# Side chains at an antibody interface with TusC

The target is sulfurtransferase complex subunit TusC from Pseudoalteromonas: MSENILVINHTAPFDGANIREGLDMALIFAALDQNVSWLFKGPAVLALKAGNNASHLGMKNYFKQLKTLEIYDVEQIYVCAEAMSQFDLTTDDLNIDAQLLTLDAQQALLQQQDKVVSL

The starting antibody Fv, numbered sequentially along each chain: VH: QVQLQESGPGLVKPSETLSLTCTVSGFSVMVREVHWVRQAPGKGLEWLGVIAGSIFSQYNTPFTSRLTISVDTSKNQFSLKLSSVTAADTAVYYCARRRRLALDHWGQGTLVTVSS VL: EIVLTQSPDFQSVTPKEKVTITCRASQSVGKYLHWYQQKPDQSPKLLIKHASELQSGIPSRFSGSGSGTDFTLTINSLEAEDAATYYCQQSYYVQNTFGQGTKLEIK

The two are predicted to dock like this:
């Protein structure tokens, strides 16, 4: 029976391991036929910026692997609207497709999950 | 092939609850979102809400107190309930699947008339 | 809330001519603006997603452009079958909105 799994990235991208771990978990749970949502909040939204140079973060393959999200049908990808505003970002600034969630919608999302993995 | 089909009563009395189902095939109800959109006669499209992951619902703000969207995964059916209806709720009601942020498949729509 | 305002509300056009419809968002929606066609007594049909990406099976005379707040749907050589109402839609937030619609008729 499929479970609803939420992966949250919320820390600054000082080192690429957290963002890589978030992607790996999202893809692993999706490959196990779980219903996966992926949420970026706080300074983690900066890791999604298009034009980030992955060489400093050790994340050259990370951007290529983001394209596999569609193959695994991971389309419930969200960013915190407050964080996007705080860092002056729009979805054009991001290297993946994601929708904005207000804080109230984020709380509703959390309350409906069987499991939450916070990174 | 993706199919969506709305069904329900064509006539609902004022103050009662409008109840619709959307039966789907050709995609996983656990993976894809289904949105509800309505269109009053001679008017434009009005987004009502969405359900994702069978449990996460978001509604258009004016409807938050009256609208419930749900899914029965064993029947591949989405449901819409709108309480306390008035003549202003007379419309064609559509269900539609989201893919890549756009509504790429729509049901045929079902007309619901609110009248005494 | 994001309001989408289409212009014009109505346009009577001659076949073979170029038609331009605009959609203006009250705040930036990035590229998450989509166009739909609805013929009388039919369901809406997706034409263009992500501002400019033509949906599979849609004739190449349809094109879209824009980002941010200002978007345009263009029909480069109008066919009689293109008489319909056209809607823009944003999915920048999970709470979507539609424009009020633009009705095209053939002269």
């Amino acid at each position: 029976m499929s479970e609803n799994i939420l992966v949250i990235n919320h820390t600054a991208p000082f080192d690429g391991a957290n963002i890589r771990e978030g992607l790996d978990m999202a893809l692993i749970f999706a490959a196990l036929d779980q219903n996966v949502s992926w949420l970026f909040k706080g300074p983690a939204v900066l890791a999604l910026k298009a034009g980030n140079n992955a060489s400093h973060l050790g994340m050259k393959n990370y951007f290529k692997q983001l394209k596999t999200l569609e193959i695994y049908d991971v389309e419930q990808i969200y960013v915190c609207a407050e964080a996007m505003s705080q860092f002056d970002l729009t979805t054009d600034d991001l290297n993946i497709d994601a929708q904005l969630l207000t804080l109230d919608a984020q709380q509703a999302l959390l309350q409906q999950q069987d499991k939450v993995v916070s990174l | 092939q993706v199919q969506l089909q709305e069904s329900g009563p064509g006539l609902v009395k004022p103050s009662e609850t409008l109840s619709l189902t959307c039966t789907v095939s050709g995609f996983s109800v656990m993976v894809r979102e289904v949105h509800w959109v309505r269109q009053a006669p001679g008017k434009g499209l009005e987004w009502l809400g969405v359900i994702a992951g069978s449990i996460f619902s978001q509604y258009n703000t004016p409807f938050t107190s009256r609208l419930t969207i749900s899914v029965d995964t064993s029947k591949n059916q989405f449901s819409l309930k709108l309480s306390s209806v008035t003549a202003a709720d007379t419309a064609v009601y559509y269900c539609a699947r989201r893919r890549r942020l756009a509504l790429d498949h729509w049901g045929q729509g079902t007309l619901v008339t609110v009248s005494s | 809330e994001i309001v989408l305002t289409q212009s014009p509300d109505f346009q009577s056009v001659t076949p073979k001519e170029k038609v331009t419809i605009t959609c203006r968002a009250s705040q930036s929606v990035g590229k998450y603006l989509h166009w739909y066609q609805q013929k009388p007594d039919q369901s809406p049909k997706l034409l263009i997603k992500h501002a400019s990406e033509l949906q599979s099976g849609i004739p190449s005379r349809f094109s879209g452009s824009g980002s941010g707040t200002d978007f345009t749907l263009t029909i480069n050589s109008l066919e009689a079958e293109d008489a319909a109402t056209y809607y823009c839609q944003q999915s920048y937030y999970v709470q979507n909105t539609f424009g009020q619609g633009t009705k095209l008729e053939i002269k």

All structures and outcomes here come from computation, not from experiment.

## Heavy-chain loops

The first candidate makes heavy M30T and V31N, where methionine rests against target N35 and valine against target D73. If tested, it should come out ahead of the starting design. Heavy T30 keeps its contact, while heavy N31 hydrogen-bonds to target V36 and Q76, suggesting that this surface suits polar residues. Both substitutions enter the baseline, the best design so far.

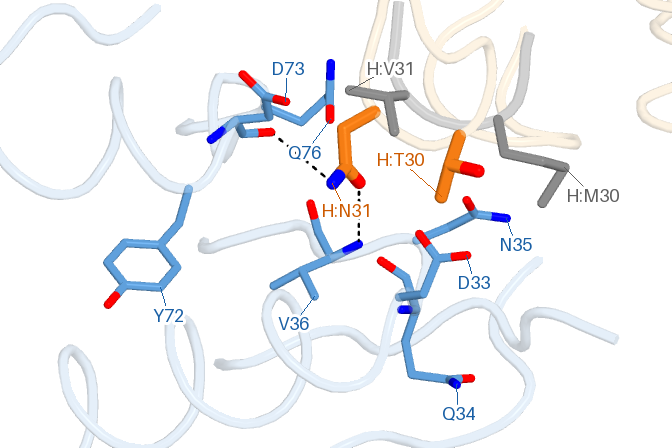
Heavy M30T and V31N near target N35, V36 and D73, with old side chains gray, new ones orange and target residues blue. These views use one predicted model apiece and draw its polar contacts as dashes; some don't hold up in repeat predictions, and the text doesn't count them.

Heavy I55L and F56Y alter residues touching target N4 and the patch of target Y78, A108, L109 and Q112. The prediction is weaker binding than the baseline. Heavy L55 gains neighbours, but heavy Y56 packs only against target L109. Its hydroxyl may suit this largely nonpolar patch poorly.

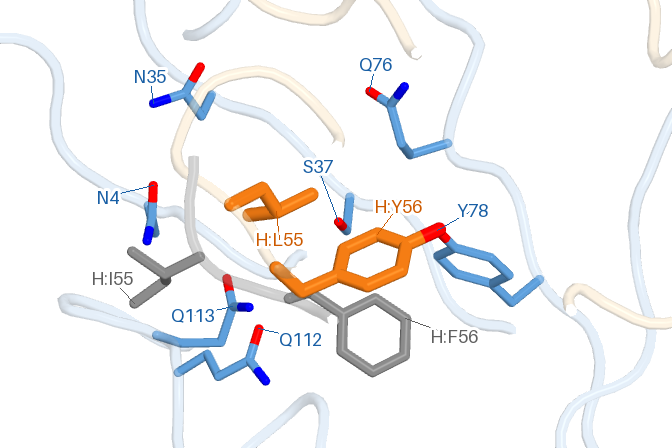
Heavy I55L and F56Y near target N4, Y78 and Q112.

Heavy A52D and L101N replace an alanine grazing target Q76 and Y78 and a leucine lying against target D97 and Q99. With both present, the hold is expected to loosen. Neither new residue makes much contact, so lost leucine packing is a plausible cause.

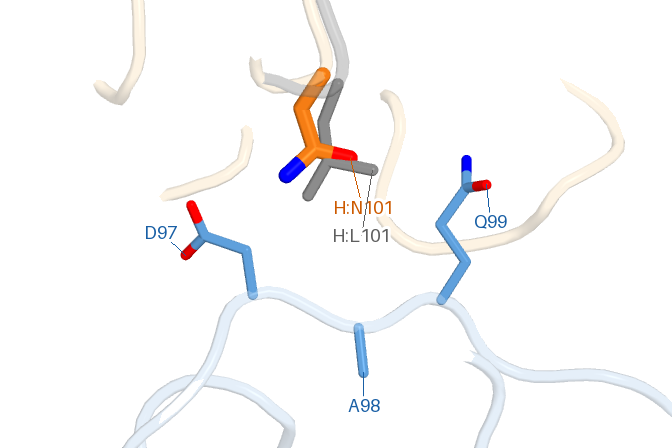
Heavy L101N near target D97 and Q99.

## Target acids and the strand at L100

Light G30E and Y92F change a glycine skimming target T91 and D92 and a tyrosine contacting target T90, T91 and L100. In the model, they seem to hurt binding badly. No reliable pose emerges; repulsion from target D92 or loss of the hydroxyl could be responsible.

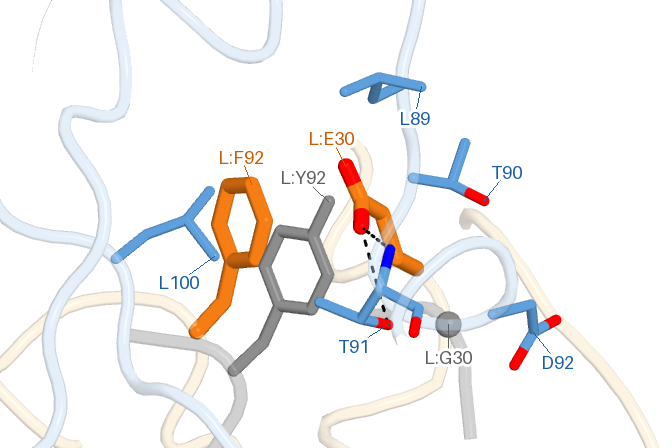
Light G30E and Y92F near target T91, D92 and L100.

Heavy R32I removes salt bridges to target D73 and E75, and heavy R100L removes one to target E70. This candidate is predicted to fall far behind the baseline. Its placement is uncertain, perhaps because two hydrocarbon side chains match this acidic surface poorly.

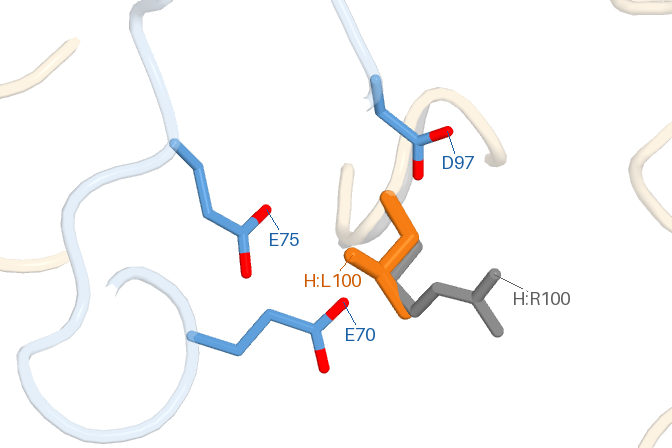
Heavy R100L, laid onto the earlier pose, near target E70 and E75.

Heavy I55Y and light K31R replace an isoleucine contacting target N4 and Q112 and a lysine whose backbone bonds to target D92. Computed binding improves. Heavy Y55 leans on target Q112, while light R31 keeps the backbone bond and adds a salt bridge to target D92. Arginine's reach may help, though neither substitution is tested alone. Both join the baseline.

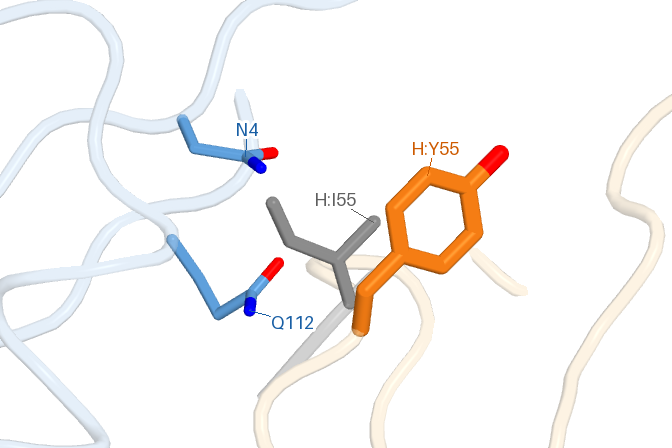
Heavy I55Y near target N4 and Q112.

Light Y92D and Y93F alter tyrosines that together cover target T90, T91, L100 and T102. The modelled grip loosens greatly. There is no dependable pose to inspect, but trading a packed ring for a short acid is probably costly.

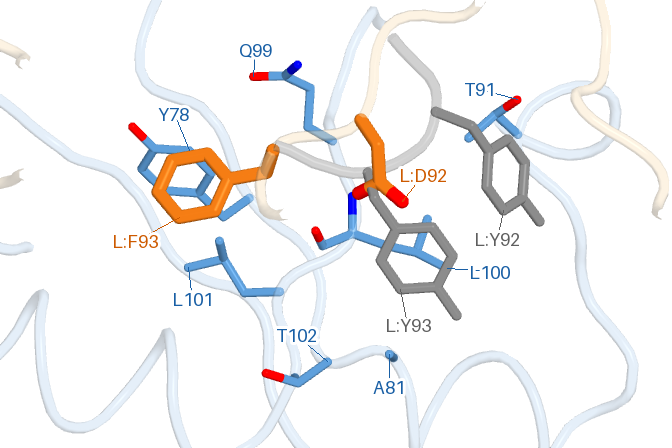
Light Y92D and Y93F, laid onto the earlier pose, near target T91, L100 and T102.

Heavy R99G and R100K replace arginines that form salt bridges, the first with target D73 and E75, the second with target E70. The pair appears very harmful to predicted binding. The complex cannot be placed with confidence. Lysine keeps its charge, so suspicion falls more on glycine, which removes a charge and may make the loop floppier.

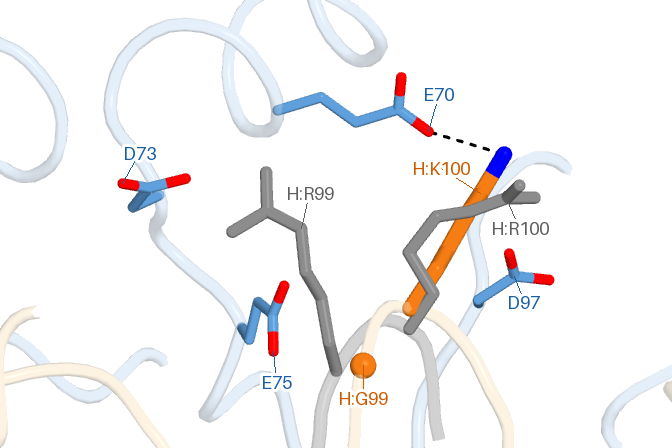
Heavy R99G and R100K near target E70, D73 and E75.

## Around target Q112 and Q99

Heavy Y55G removes a ring resting on target Q112, and light N96S shortens a residue just brushing target Q99. If tested, this candidate is expected to beat the baseline. Heavy G55 hardly meets the target and light S96 has no lasting contact, so contacts do not explain the gain. Both substitutions are carried forward.

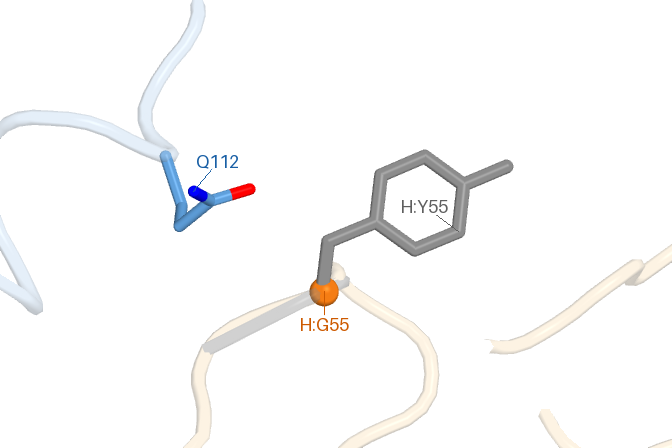
Heavy Y55G beside target Q112.

Heavy G55Y restores the ring near target Q112, while heavy R98M replaces an arginine that hydrogen-bonds to target Q99 and the backbone of target E75. The prediction is much weaker binding. The pose shifts and both bonds disappear. Since an earlier baseline accommodates heavy Y55, the lost arginine is the likelier main cause.

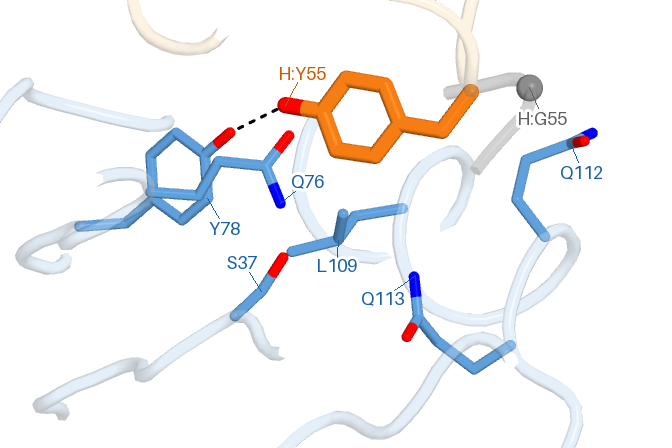
Heavy G55Y near target L109 and Q112.

Heavy V29Y and L101Y enlarge a valine at the edge of target N35 and the leucine against target D97 and Q99. With these rings present, the predicted hold slackens. Heavy Y29 stays peripheral, while heavy Y101 keeps its packing and bonds to the backbone of target D97. These contacts leave the decline unexplained.

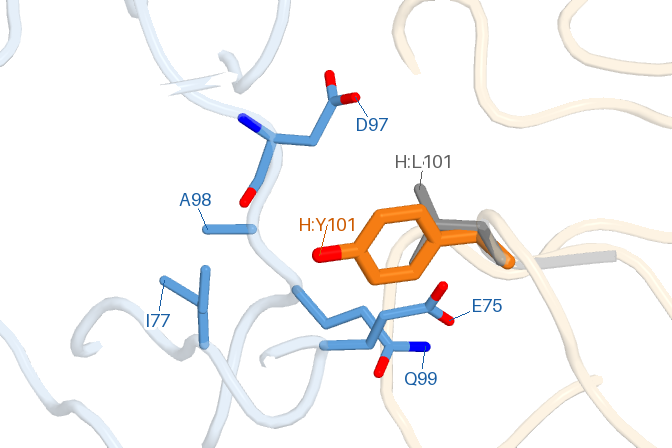
Heavy L101Y near target D97 and Q99.

## The flanks at target N35 and D92

Heavy T30K and F56L replace the threonine against target D33 and N35 and the ring against target Y78, A108 and L109. Modelled binding seems to suffer. Heavy K30 gains a salt bridge to target D33, but heavy N31 loses its contacts with target Q34 and N35, and heavy L56 misses target Y78 and A108. Either loss may outweigh the new charge pair.

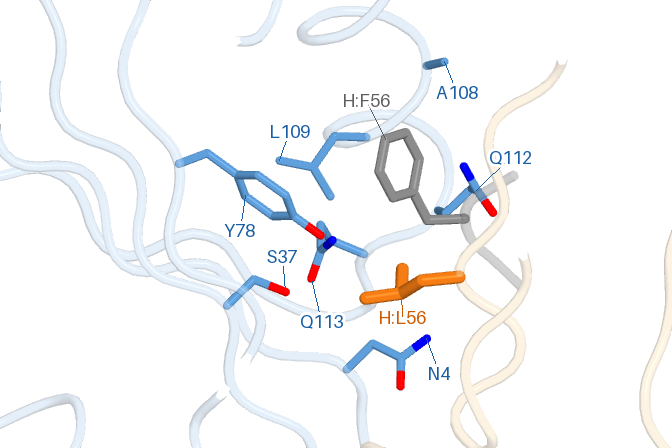
Heavy F56L near target Y78, A108 and L109.

Light R31N and Y92W change the arginine paired with target D92 and the tyrosine against target T90, T91 and L100. This candidate is predicted to trail the baseline by a wide margin. No trustworthy pose results; the missing charge and the bulkier ring are both possible causes.

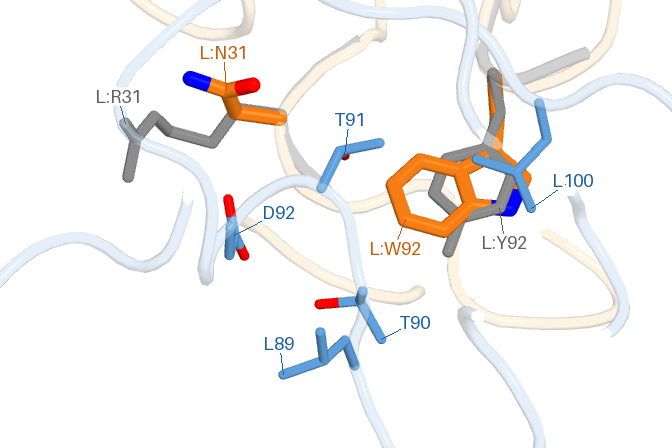
Light R31N and Y92W, laid onto the earlier pose, near target D92 and L100.

Heavy T30S trims the residue touching target D33 and N35, and light Y93N removes a ring from target L100 and T102. Computed binding weakens. Heavy S30 bonds to target S2 instead, and light N93 makes only glancing contact, suggesting that the smaller residues give up useful packing.

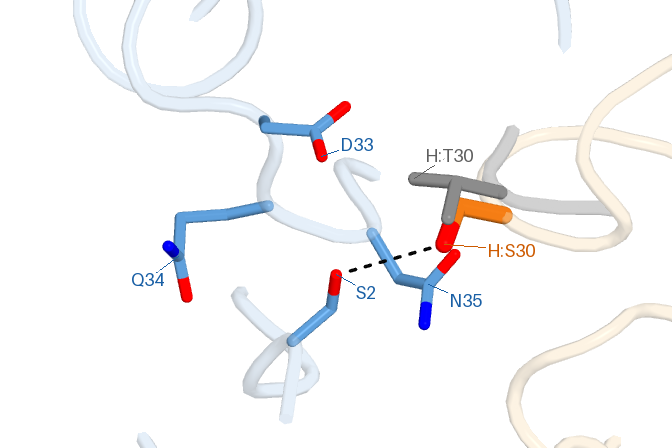
Heavy T30S near target S2, D33 and N35.

Heavy S54Y and light R31Y replace a serine against target N4 and N35 and the arginine paired with target D92. With both in place, the grip is expected to loosen. Heavy Y54 adds packing and hydrogen bonds to target S37 and Y78, but light Y31 cannot form the salt bridge, which may matter more.

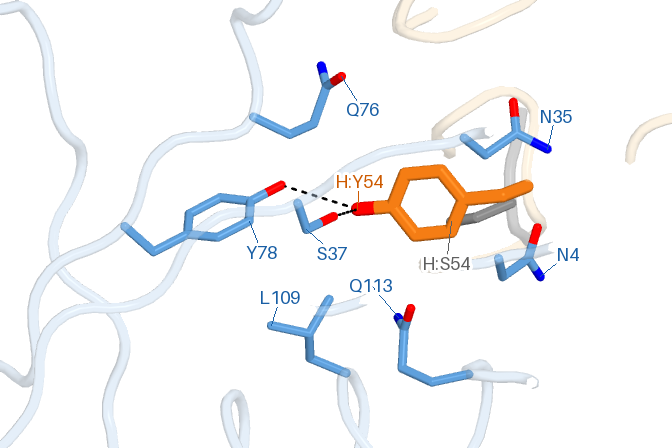
Heavy S54Y near target N4, S37 and Y78.

## Heavy CDR2 and CDR3

Heavy A52Q and R100Q change an alanine scarcely reaching target Q76 and an arginine contacting target E70 and E75. The pair looks neutral for predicted binding, and the baseline stays. Heavy Q100 keeps its backbone bond to target E75 but loses target E70, while heavy Q52 meets target Q76 and bonds to target Y78. Gains may offset losses, or this arginine's charge may be dispensable.

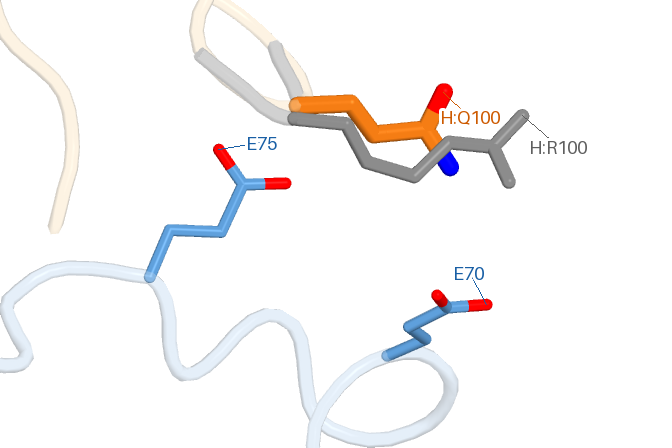
Heavy R100Q near target E70 and E75.

Heavy F56M and L101T replace the ring on target Y78, A108 and L109 and the leucine on target D97 and Q99. If tested, this candidate is expected to finish far behind the baseline. Heavy M56 retains only target L109 and heavy T101 has no stable contact, so lost packing at both sites probably adds up.

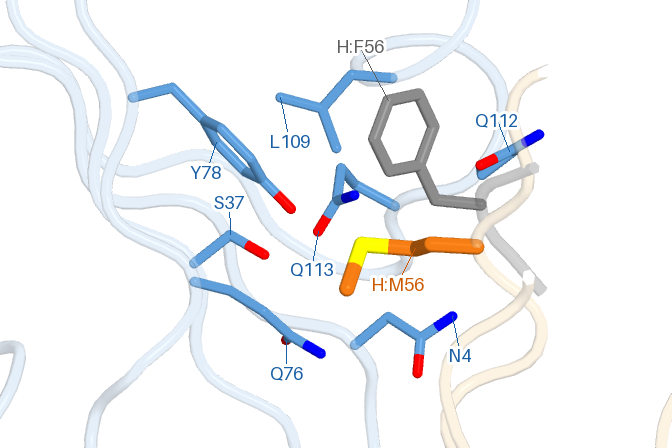
Heavy F56M near target Y78 and L109.

## The whole interface

The best design carries heavy M30T, V31N and I55G with light K31R and N96S. It has a confidently modelled interface and is predicted to bind far better than the start.

Its sequence: VH: QVQLQESGPGLVKPSETLSLTCTVSGFSVTNREVHWVRQAPGKGLEWLGVIAGSGFSQYNTPFTSRLTISVDTSKNQFSLKLSSVTAADTAVYYCARRRRLALDHWGQGTLVTVSS VL: EIVLTQSPDFQSVTPKEKVTITCRASQSVGRYLHWYQQKPDQSPKLLIKHASELQSGIPSRFSGSGSGTDFTLTINSLEAEDAATYYCQQSYYVQSTFGQGTKLEIK

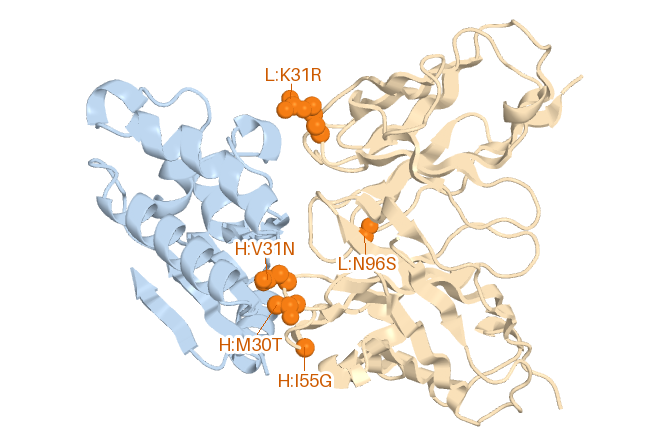
The final complex, with the target pale blue, the binder pale orange and side chains that differ from the start as orange spheres.

The predictions favor arginines facing TusC's acids: heavy R32 and R99 at target D73 and E75, and light R31 at target D92. Heavy R98 supplies hydrogen bonds to target E75 and Q99. Compact polar residues, heavy T30 and N31, suit the stretch around target N35.

They also favor well-fitted packing: heavy F56 on target Y78, A108 and L109, heavy L101 on target D97 and Q99, and light Y92 and Y93 around target L100. Heavy position 55 can do without a side chain, and heavy 100 accepts glutamine alongside heavy A52Q.

Because the substitutions come in pairs, these individual roles remain inferences. On that basis, avoid stripping the key arginines, reshaping the packing residues, or assuming that an extra hydrogen bond means tighter predicted binding.